# Nanobody variants against a DUF465 domain-containing protein

The nanobody covers a largely helical surface on a DUF465 domain-containing protein from Gammaproteobacteria. Two helical stretches and the loop between them present a mixture of charged, polar and aliphatic side chains. All structures are computed, and each change's effect on binding is predicted rather than measured.

Target sequence: MLSTEQSEAFMLGEDHSLLKEFPEYKDTIAKLINVDDAFAKDTKHYNTLDKEIRELELQDSPIGDESMHQLKHDRAELKNALHHRLIAGN

Starting nanobody: EVQLLESGGGLVQPGGSLRLSCAASGFIDDLLLMYWVRQAPGKGPEWVSTIILYNGRTSYADSVKGRFTISRDNSKNTLYLQMNSLRAEDTAVYYCAKDPHFGGQLDPEYRGQGTLVTVSS

Backbone model:
Amino acid sequence: MLSTEQSEAFMLGEDHSLLKEFPEYKDTIAKLINVDDAFAKDTKHYNTLDKEIRELELQDSPIGDESMHQLKHDRAELKNALHHRLIAGN
Amino acid sequence: EVQLLESGGGLVQPGGSLRLSCAASGFIDDLLLMYWVRQAPGKGPEWVSTIILYNGRTSYADSVKGRFTISRDNSKNTLYLQMNSLRAEDTAVYYCAKDPHFGGQLDPEYRGQGTLVTVSS
């Protein structure tokens, strides 16, 4: 099991879509990941979904426009929920 | 590592139905997107359906919408594709996959070995 410092370094040193979206919340993100399991899980979901969407876009969006739009909608909803948590968790 | 195994393929007449299964031998993280992909003889991979495991949302290629249904077992270790009103153009090897590369080759690390569906009179 990673220590608190190792968990923060792992999240900050890896591909982190949420951190790239909200760099002004760098310290809040790092704190919440270690103390709020729901936030940590949703951040992982957001980062994974964003990576998947980017990989599909690199393949010239092979899954059709409606399906790609639905994935982007799901990403946006998750981003908005996480943003609300960042504002509240300051 | 997750290993995927498709089954349920076979020979069926046009208008018939088949149910494909995809068994996973490892833990499938509910963060994953899972896909059904098919490859007809001499053609590249074609996306068929997607399920987002963490919320259950599904999507389908226009060519199968209304005829095919993707679903999963409550255990989350088995993925299904119910295929109704089958047509000759549905003839293909069907794969379940995670993180597939549709514009190129299907990466074997992220798919099963496939199950053949032949729709013919």
């Amino acid at each position: 099991m990673l220590s608190t410092e190792q968990s923060e370094a792992f999240m900050l040193g890896e591909d982190h879509s949420l951190l790239k979206e909200f760099p002004e919340y760098k310290d809040t993100i790092a704190k919440l990941i270690n103390v709020d399991d729901a936030f940590a899980k949703d951040t992982k979901h957001y980062n994974t979904l964003d990576k998947e969407i980017r990989e599909l876009e690199l393949q010239d969006s092979p899954i059709g426009d409606e399906s790609m739009h639905q994935l982007k909608h799901d990403r946006a909803e998750l981003k908005n929920a996480l943003h609300h948590r960042l504002i509240a968790g300051n | 590592e997750v290993q995927l195994l498709e089954s349920g393929g076979g020979l069926v007449q046009p208008g018939g139905s088949l149910r494909l299964s995809c068994a996973a031998s490892g833990f499938i993280d509910d963060l994953l997107l899972m896909y059904w992909v098919r490859q007809a003889p001499g053609k590249g991979p074609e996306w068929v359906s997607t399920i987002i495991l963490y919320n259950g949302r599904t999507s389908y290629a226009d060519s199968v919408k209304g005829r095919f249904t993707i679903s999963r077992d409550n255990s989350k270790n088995t993925l299904y594709l119910q295929m109704n009103s089958l047509r000759a153009e549905d003839t293909a090897v069907y794969y379940c996959a995670k993180d597939p590369h549709f514009g190129g080759q299907l990466d074997p690390e992220y798919r099963g070995q496939g199950t053949l569906v032949t729709v013919s009179s």

Numbering is sequential along each chain and follows no antibody scheme. Every swap is made in the binder, on the best design so far, called the incumbent.

## 1. L to K at position 33 and P to N at position 100

In CDR1, L33 rests against target E52 and L71, while the backbone of P100 in CDR3 hydrogen-bonds to target Q59. The variant ranks far worse and cannot be placed reliably. Putting a charge against a leucine may be costly, but the two swaps cannot be separated.

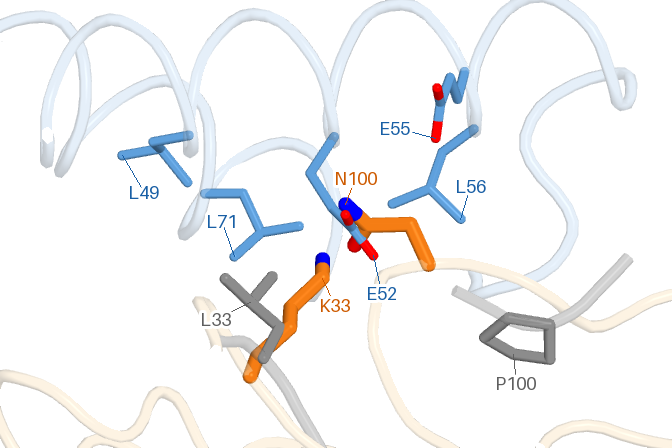
L to K at position 33 and P to N at position 100, overlaid on the incumbent's pose near target E52, L56 and L71, with old side chains gray, new ones orange and target residues blue. Only one of the repeated predictions is pictured each time, with dashes for its possible hydrogen bonds; the text follows the consensus of the predictions, so the two can differ.

## 2. H to L at position 101

H101 in CDR3 only grazes target Q59. The ranking is essentially unchanged, and the swap is not kept. Leucine lies against target P62, a contact that seems to add little.

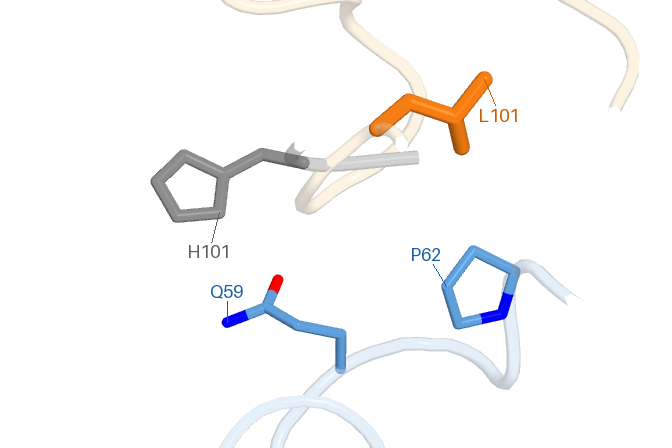
H to L at position 101, with target Q59 and P62.

## 3. S to D at position 59

S59 in CDR2 sits against target S67. This variant ranks about level, so serine stays. In a shifted pose, aspartate touches target G64 and hydrogen-bonds to S67, but binder R57 loses its salt bridge to target D74. The gains and losses may cancel.

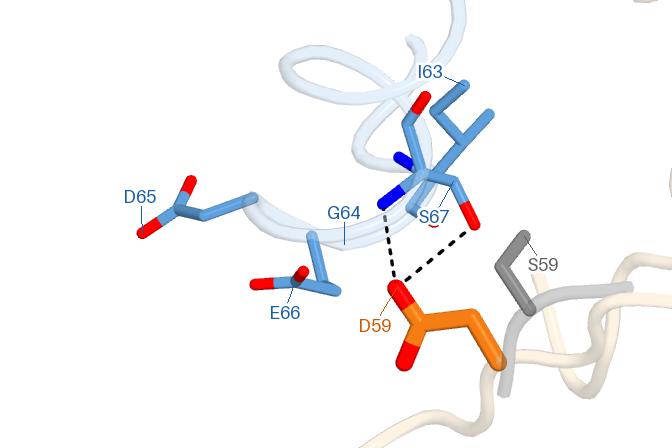
S to D at position 59, beside target I63 through S67.

## 4. D to K at position 99

D99 in CDR3 holds a negative charge close to target E52 and E55. The modelled interface improves, and the variant becomes the incumbent. Lysine forms a salt bridge with E55, so the likely gain is attraction in place of repulsion. The pose also shifts, adding packing around target P62, I63 and Q70 while breaking the links from binder Y35 and R57 to target E52 and D74, respectively.

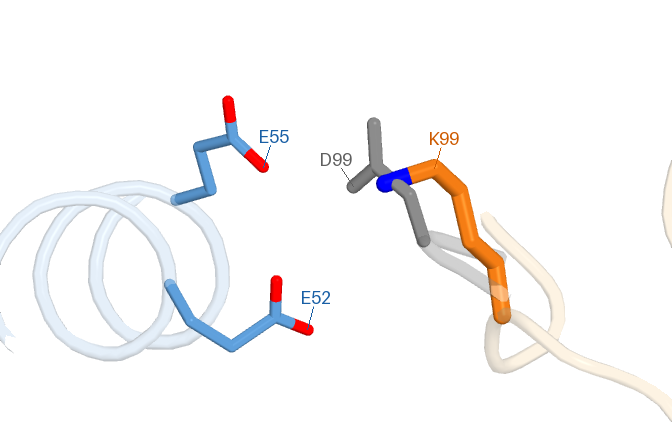
D to K at position 99, with target E52 and E55.

## 5. F to P at position 102

In the incumbent, F102 of CDR3 leans on target Q59. The ranking holds steady, and phenylalanine is retained. Proline scarcely reaches Q59, and contacts elsewhere rearrange, suggesting that the ring is dispensable.

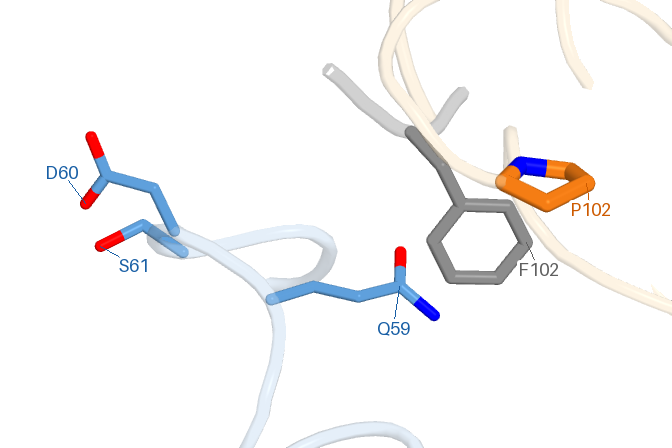
F to P at position 102, near target Q59, D60 and S61.

## 6. I to N at position 52

I52 in CDR2 contacts target Q70 and L71. With asparagine the design ranks far worse, and no dependable pose emerges. A polar amide is probably a poor cover for the target's leucine.

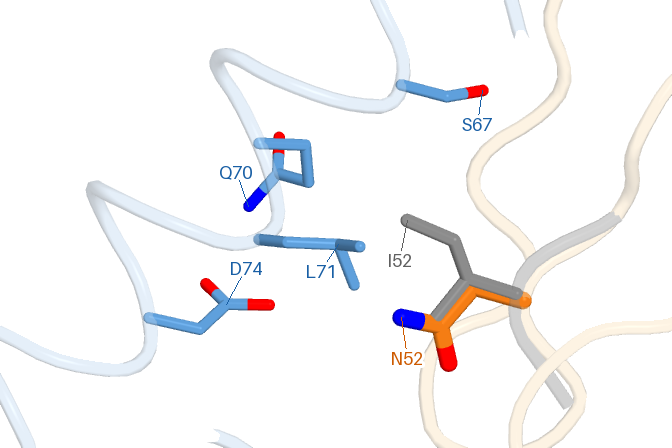
I to N at position 52, overlaid on the incumbent's pose near target Q70, L71 and D74.

## 7. F to S at position 102

The ring of F102 lies against target Q59. Serine ranks about the same and is not carried forward. It preserves that contact while others reshuffle, again suggesting that this position needs little bulk.

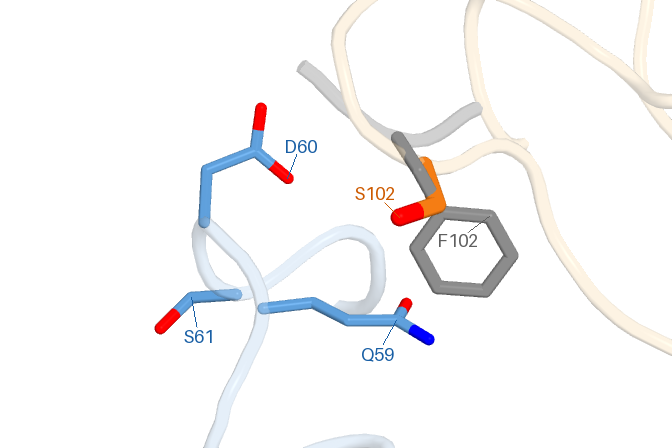
F to S at position 102, near target Q59, D60 and S61.

## 8. Y to F at position 54

Y54 in CDR2 touches target H45 and D74 and hydrogen-bonds to the latter. The variant ranks better and takes over as incumbent. The pose shifts, the ring settles against target H45 and L78, and binder R57 regains its salt bridge to target D74. Removing the hydroxyl plausibly suits the nonpolar L78 and frees D74 for a charged partner, outweighing the lost hydrogen bond.

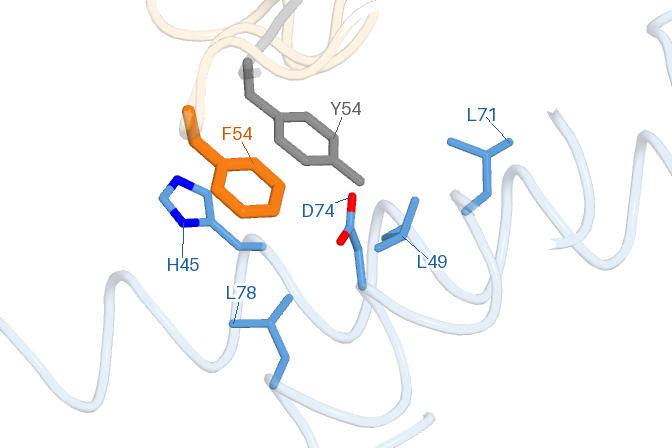
Y to F at position 54, with target H45, L49, D74 and L78.

## 9. K to R at position 99

K99 now forms salt bridges with both E52 and E55 of the target. The modelled interface deteriorates, so lysine stays. Arginine pairs only with E55 and comes close to target K51. Its longer, broader side chain may bring the positive charge too near that lysine.

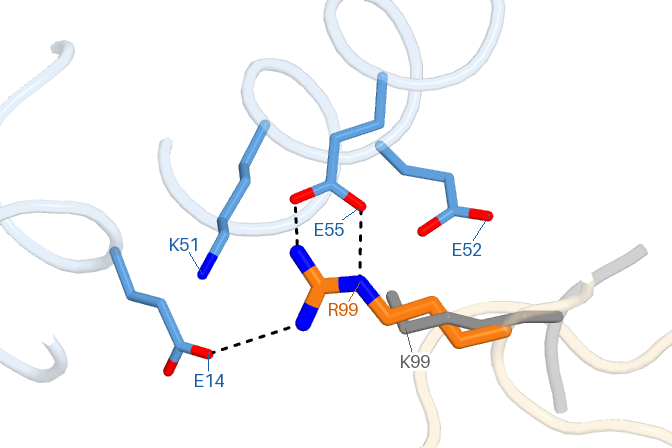
K to R at position 99, with target K51, E52 and E55.

## 10. L to P at position 32 and I to V at position 52

L32 in CDR1 contacts target H45 and T48, and binder I52 rests on target L71. The pair ranks better, and both swaps enter the incumbent. Proline lies against target T48 and E52, while valine only brushes target L71 and D74. Binder D30 and F54 gain contacts with target K44 and L49, respectively. Smaller side chains may let neighbouring residues seat more closely, although neither swap can be credited alone.

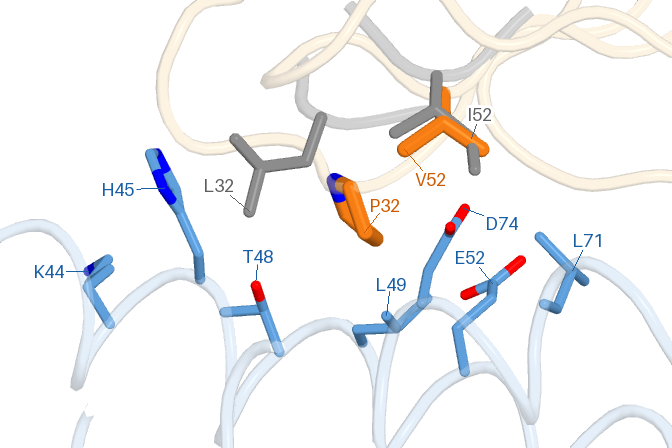
L to P at position 32 and I to V at position 52, with target H45, T48, E52, L71 and D74.

## 11. F to Q at position 54

F54 nestles among target H45, L49 and L78. Glutamine ranks far worse. It hydrogen-bonds to H45 but leaves both leucines, and binder N55 loses its hydrogen bond to target D74. The new polar bond apparently cannot replace the ring's hydrophobic packing.

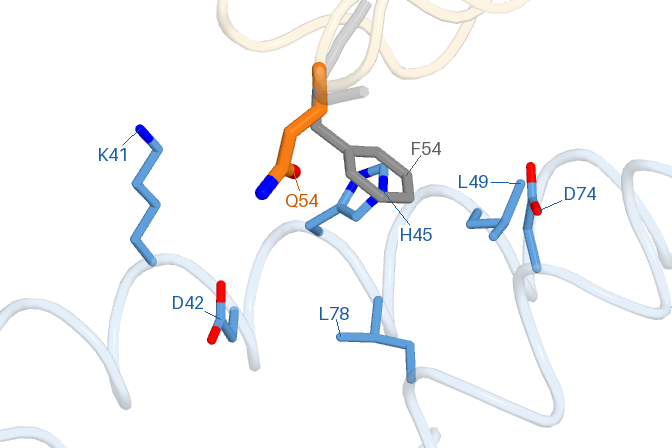
F to Q at position 54, with target H45, L49, D74 and L78.

## 12. S to T at position 59

S59 touches and hydrogen-bonds to target S67. The modelled interface is about as good with threonine, and the incumbent stands. The hydrogen bond survives and the side chain also reaches target Q70, so the extra methyl group seems merely tolerated.

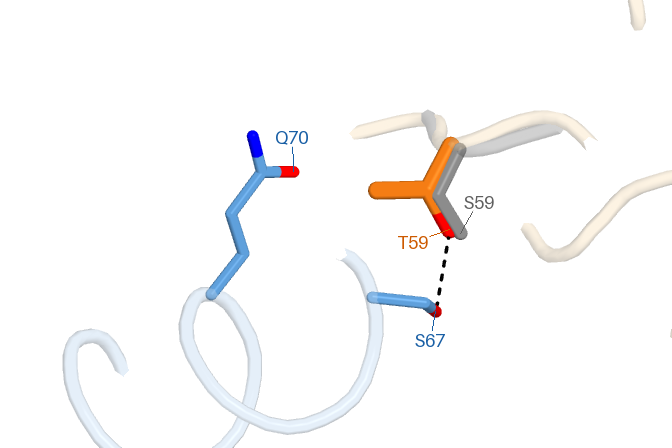
S to T at position 59, with target S67 and Q70.

## 13. D to E at position 29

D29 in CDR1 has no consistent contact with the target. The variant ranks much the same and is set aside. Glutamate also finds no steady partner and keeps the same charge, which probably explains the result.

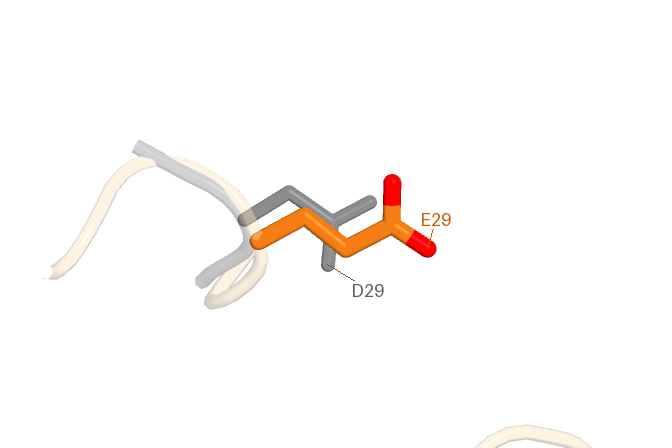
D to E at position 29, with no target residue near enough to draw.

## 14. Y to R at position 35

Y35 in CDR1 hydrogen-bonds to target E52. The modelled interface deteriorates sharply. Arginine makes a salt bridge with E52, but binder P32, F54 and F102 lose their packing against target E52, L49 and P62, respectively. Accommodating the charge pair appears to disturb the fit across all three CDRs.

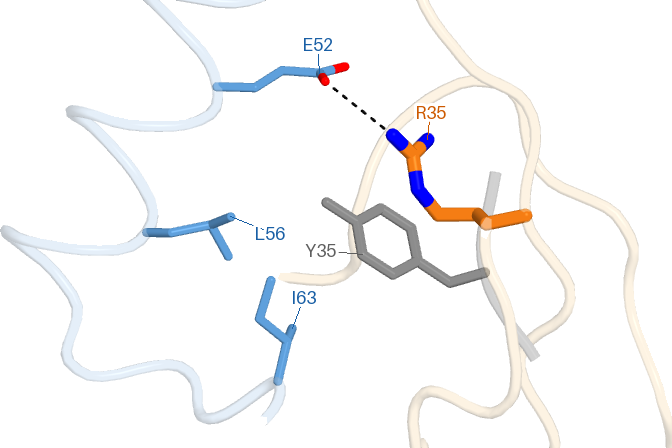
Y to R at position 35, with target E52, L56 and I63.

## 15. F to W at position 102

F102 now rests on target P62. Tryptophan leaves the ranking about where it was and is not adopted. The larger ring reaches target I63 as well, yet added bulk seems to matter as little here as its removal.

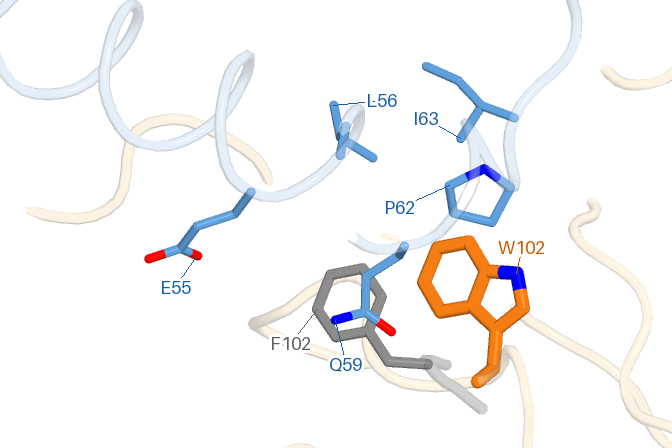
F to W at position 102, with target Q59, P62 and I63.

## 16. D to K at position 30 and F to K at position 54

Binder D30 lies against target K44, and binder F54 covers target H45, L49 and L78. This combination ranks far worse and yields no trustworthy pose. Repulsion from K44 and a charge on the leucine patch are both plausible causes, but their shares are unknown.

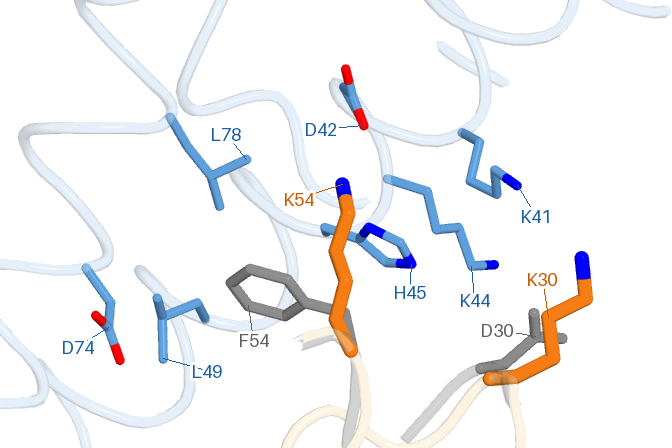
D to K at position 30 and F to K at position 54, overlaid on the incumbent's pose near target K44, H45, L49 and L78.

## 17. P to W at position 32

P32 sits against target T48 and E52. The swap ranks far worse. Tryptophan spreads over target K44, H45 and T48, while binder D30 loses target K44 and binder L33 loses target L71. The bulky ring probably pushes its neighbours off their partners.

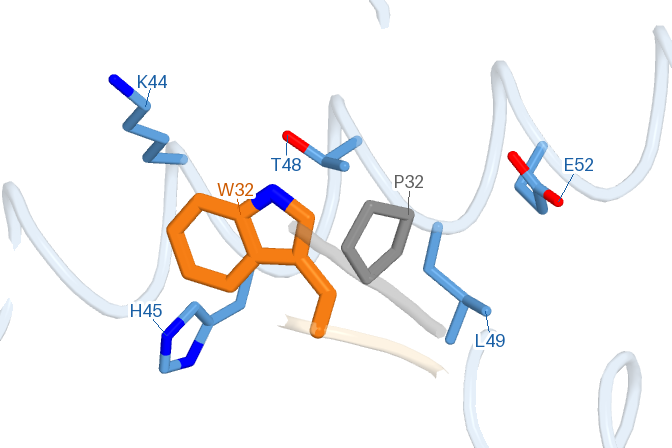
P to W at position 32, with target K44, H45, T48 and E52.

## 18. L to H at position 33 and F to N at position 54

Binder L33 contacts target E52 and L71, and binder F54 contacts target H45, L49 and L78. The variant ranks far worse, with no reliable placement on the target. Both swaps put polar groups where leucines were covered, a likely penalty that cannot be assigned to either alone.

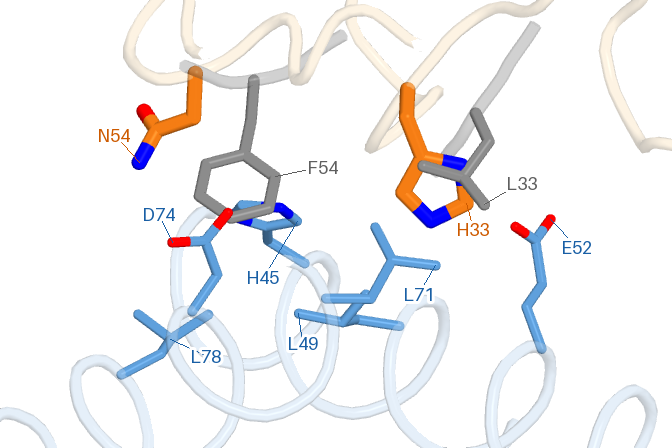
L to H at position 33 and F to N at position 54, overlaid on the incumbent's pose near target H45, L49, E52, L71 and L78.

## The final design and the target's preferences

The best design overall is variant 10, which ranks far better than the start. It carries L to P at position 32, I to V at position 52, Y to F at position 54 and D to K at position 99.

Final nanobody: EVQLLESGGGLVQPGGSLRLSCAASGFIDDLPLMYWVRQAPGKGPEWVSTIVLFNGRTSYADSVKGRFTISRDNSKNTLYLQMNSLRAEDTAVYYCAKKPHFGGQLDPEYRGQGTLVTVSS

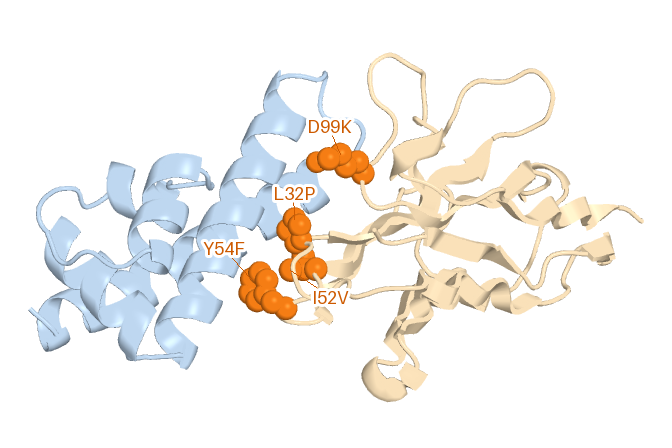
The whole final complex, with the target pale blue, the binder pale orange and side chains that differ from the start as orange spheres.

The predictions favor nonpolar cover for the target's leucines and well-placed positive charge beside its acids. At binder position 54, phenylalanine suits target H45, L49 and L78. At position 99, lysine facing target E55 is preferred to aspartate or arginine. Compact, nonpolar P32 and V52 in the binder are favored as a pair, and Y35 is best left hydrogen-bonded to target E52. Binder L33 against target L71 also appears worth keeping, though it is changed only in double swaps.

Binder W47 against target I63 and S67, and salt bridges from binder R57 and K65 to target D74 and E66, also support the modelled interface but are not tested directly. Binder positions 29, 59, 101 and 102 accept the swaps tried without clear gain. The predictions argue against polar amides at 52 or 54, a bulky ring at 32, an acid at 99, and arginine at 35, where a salt bridge comes at the expense of surrounding packing.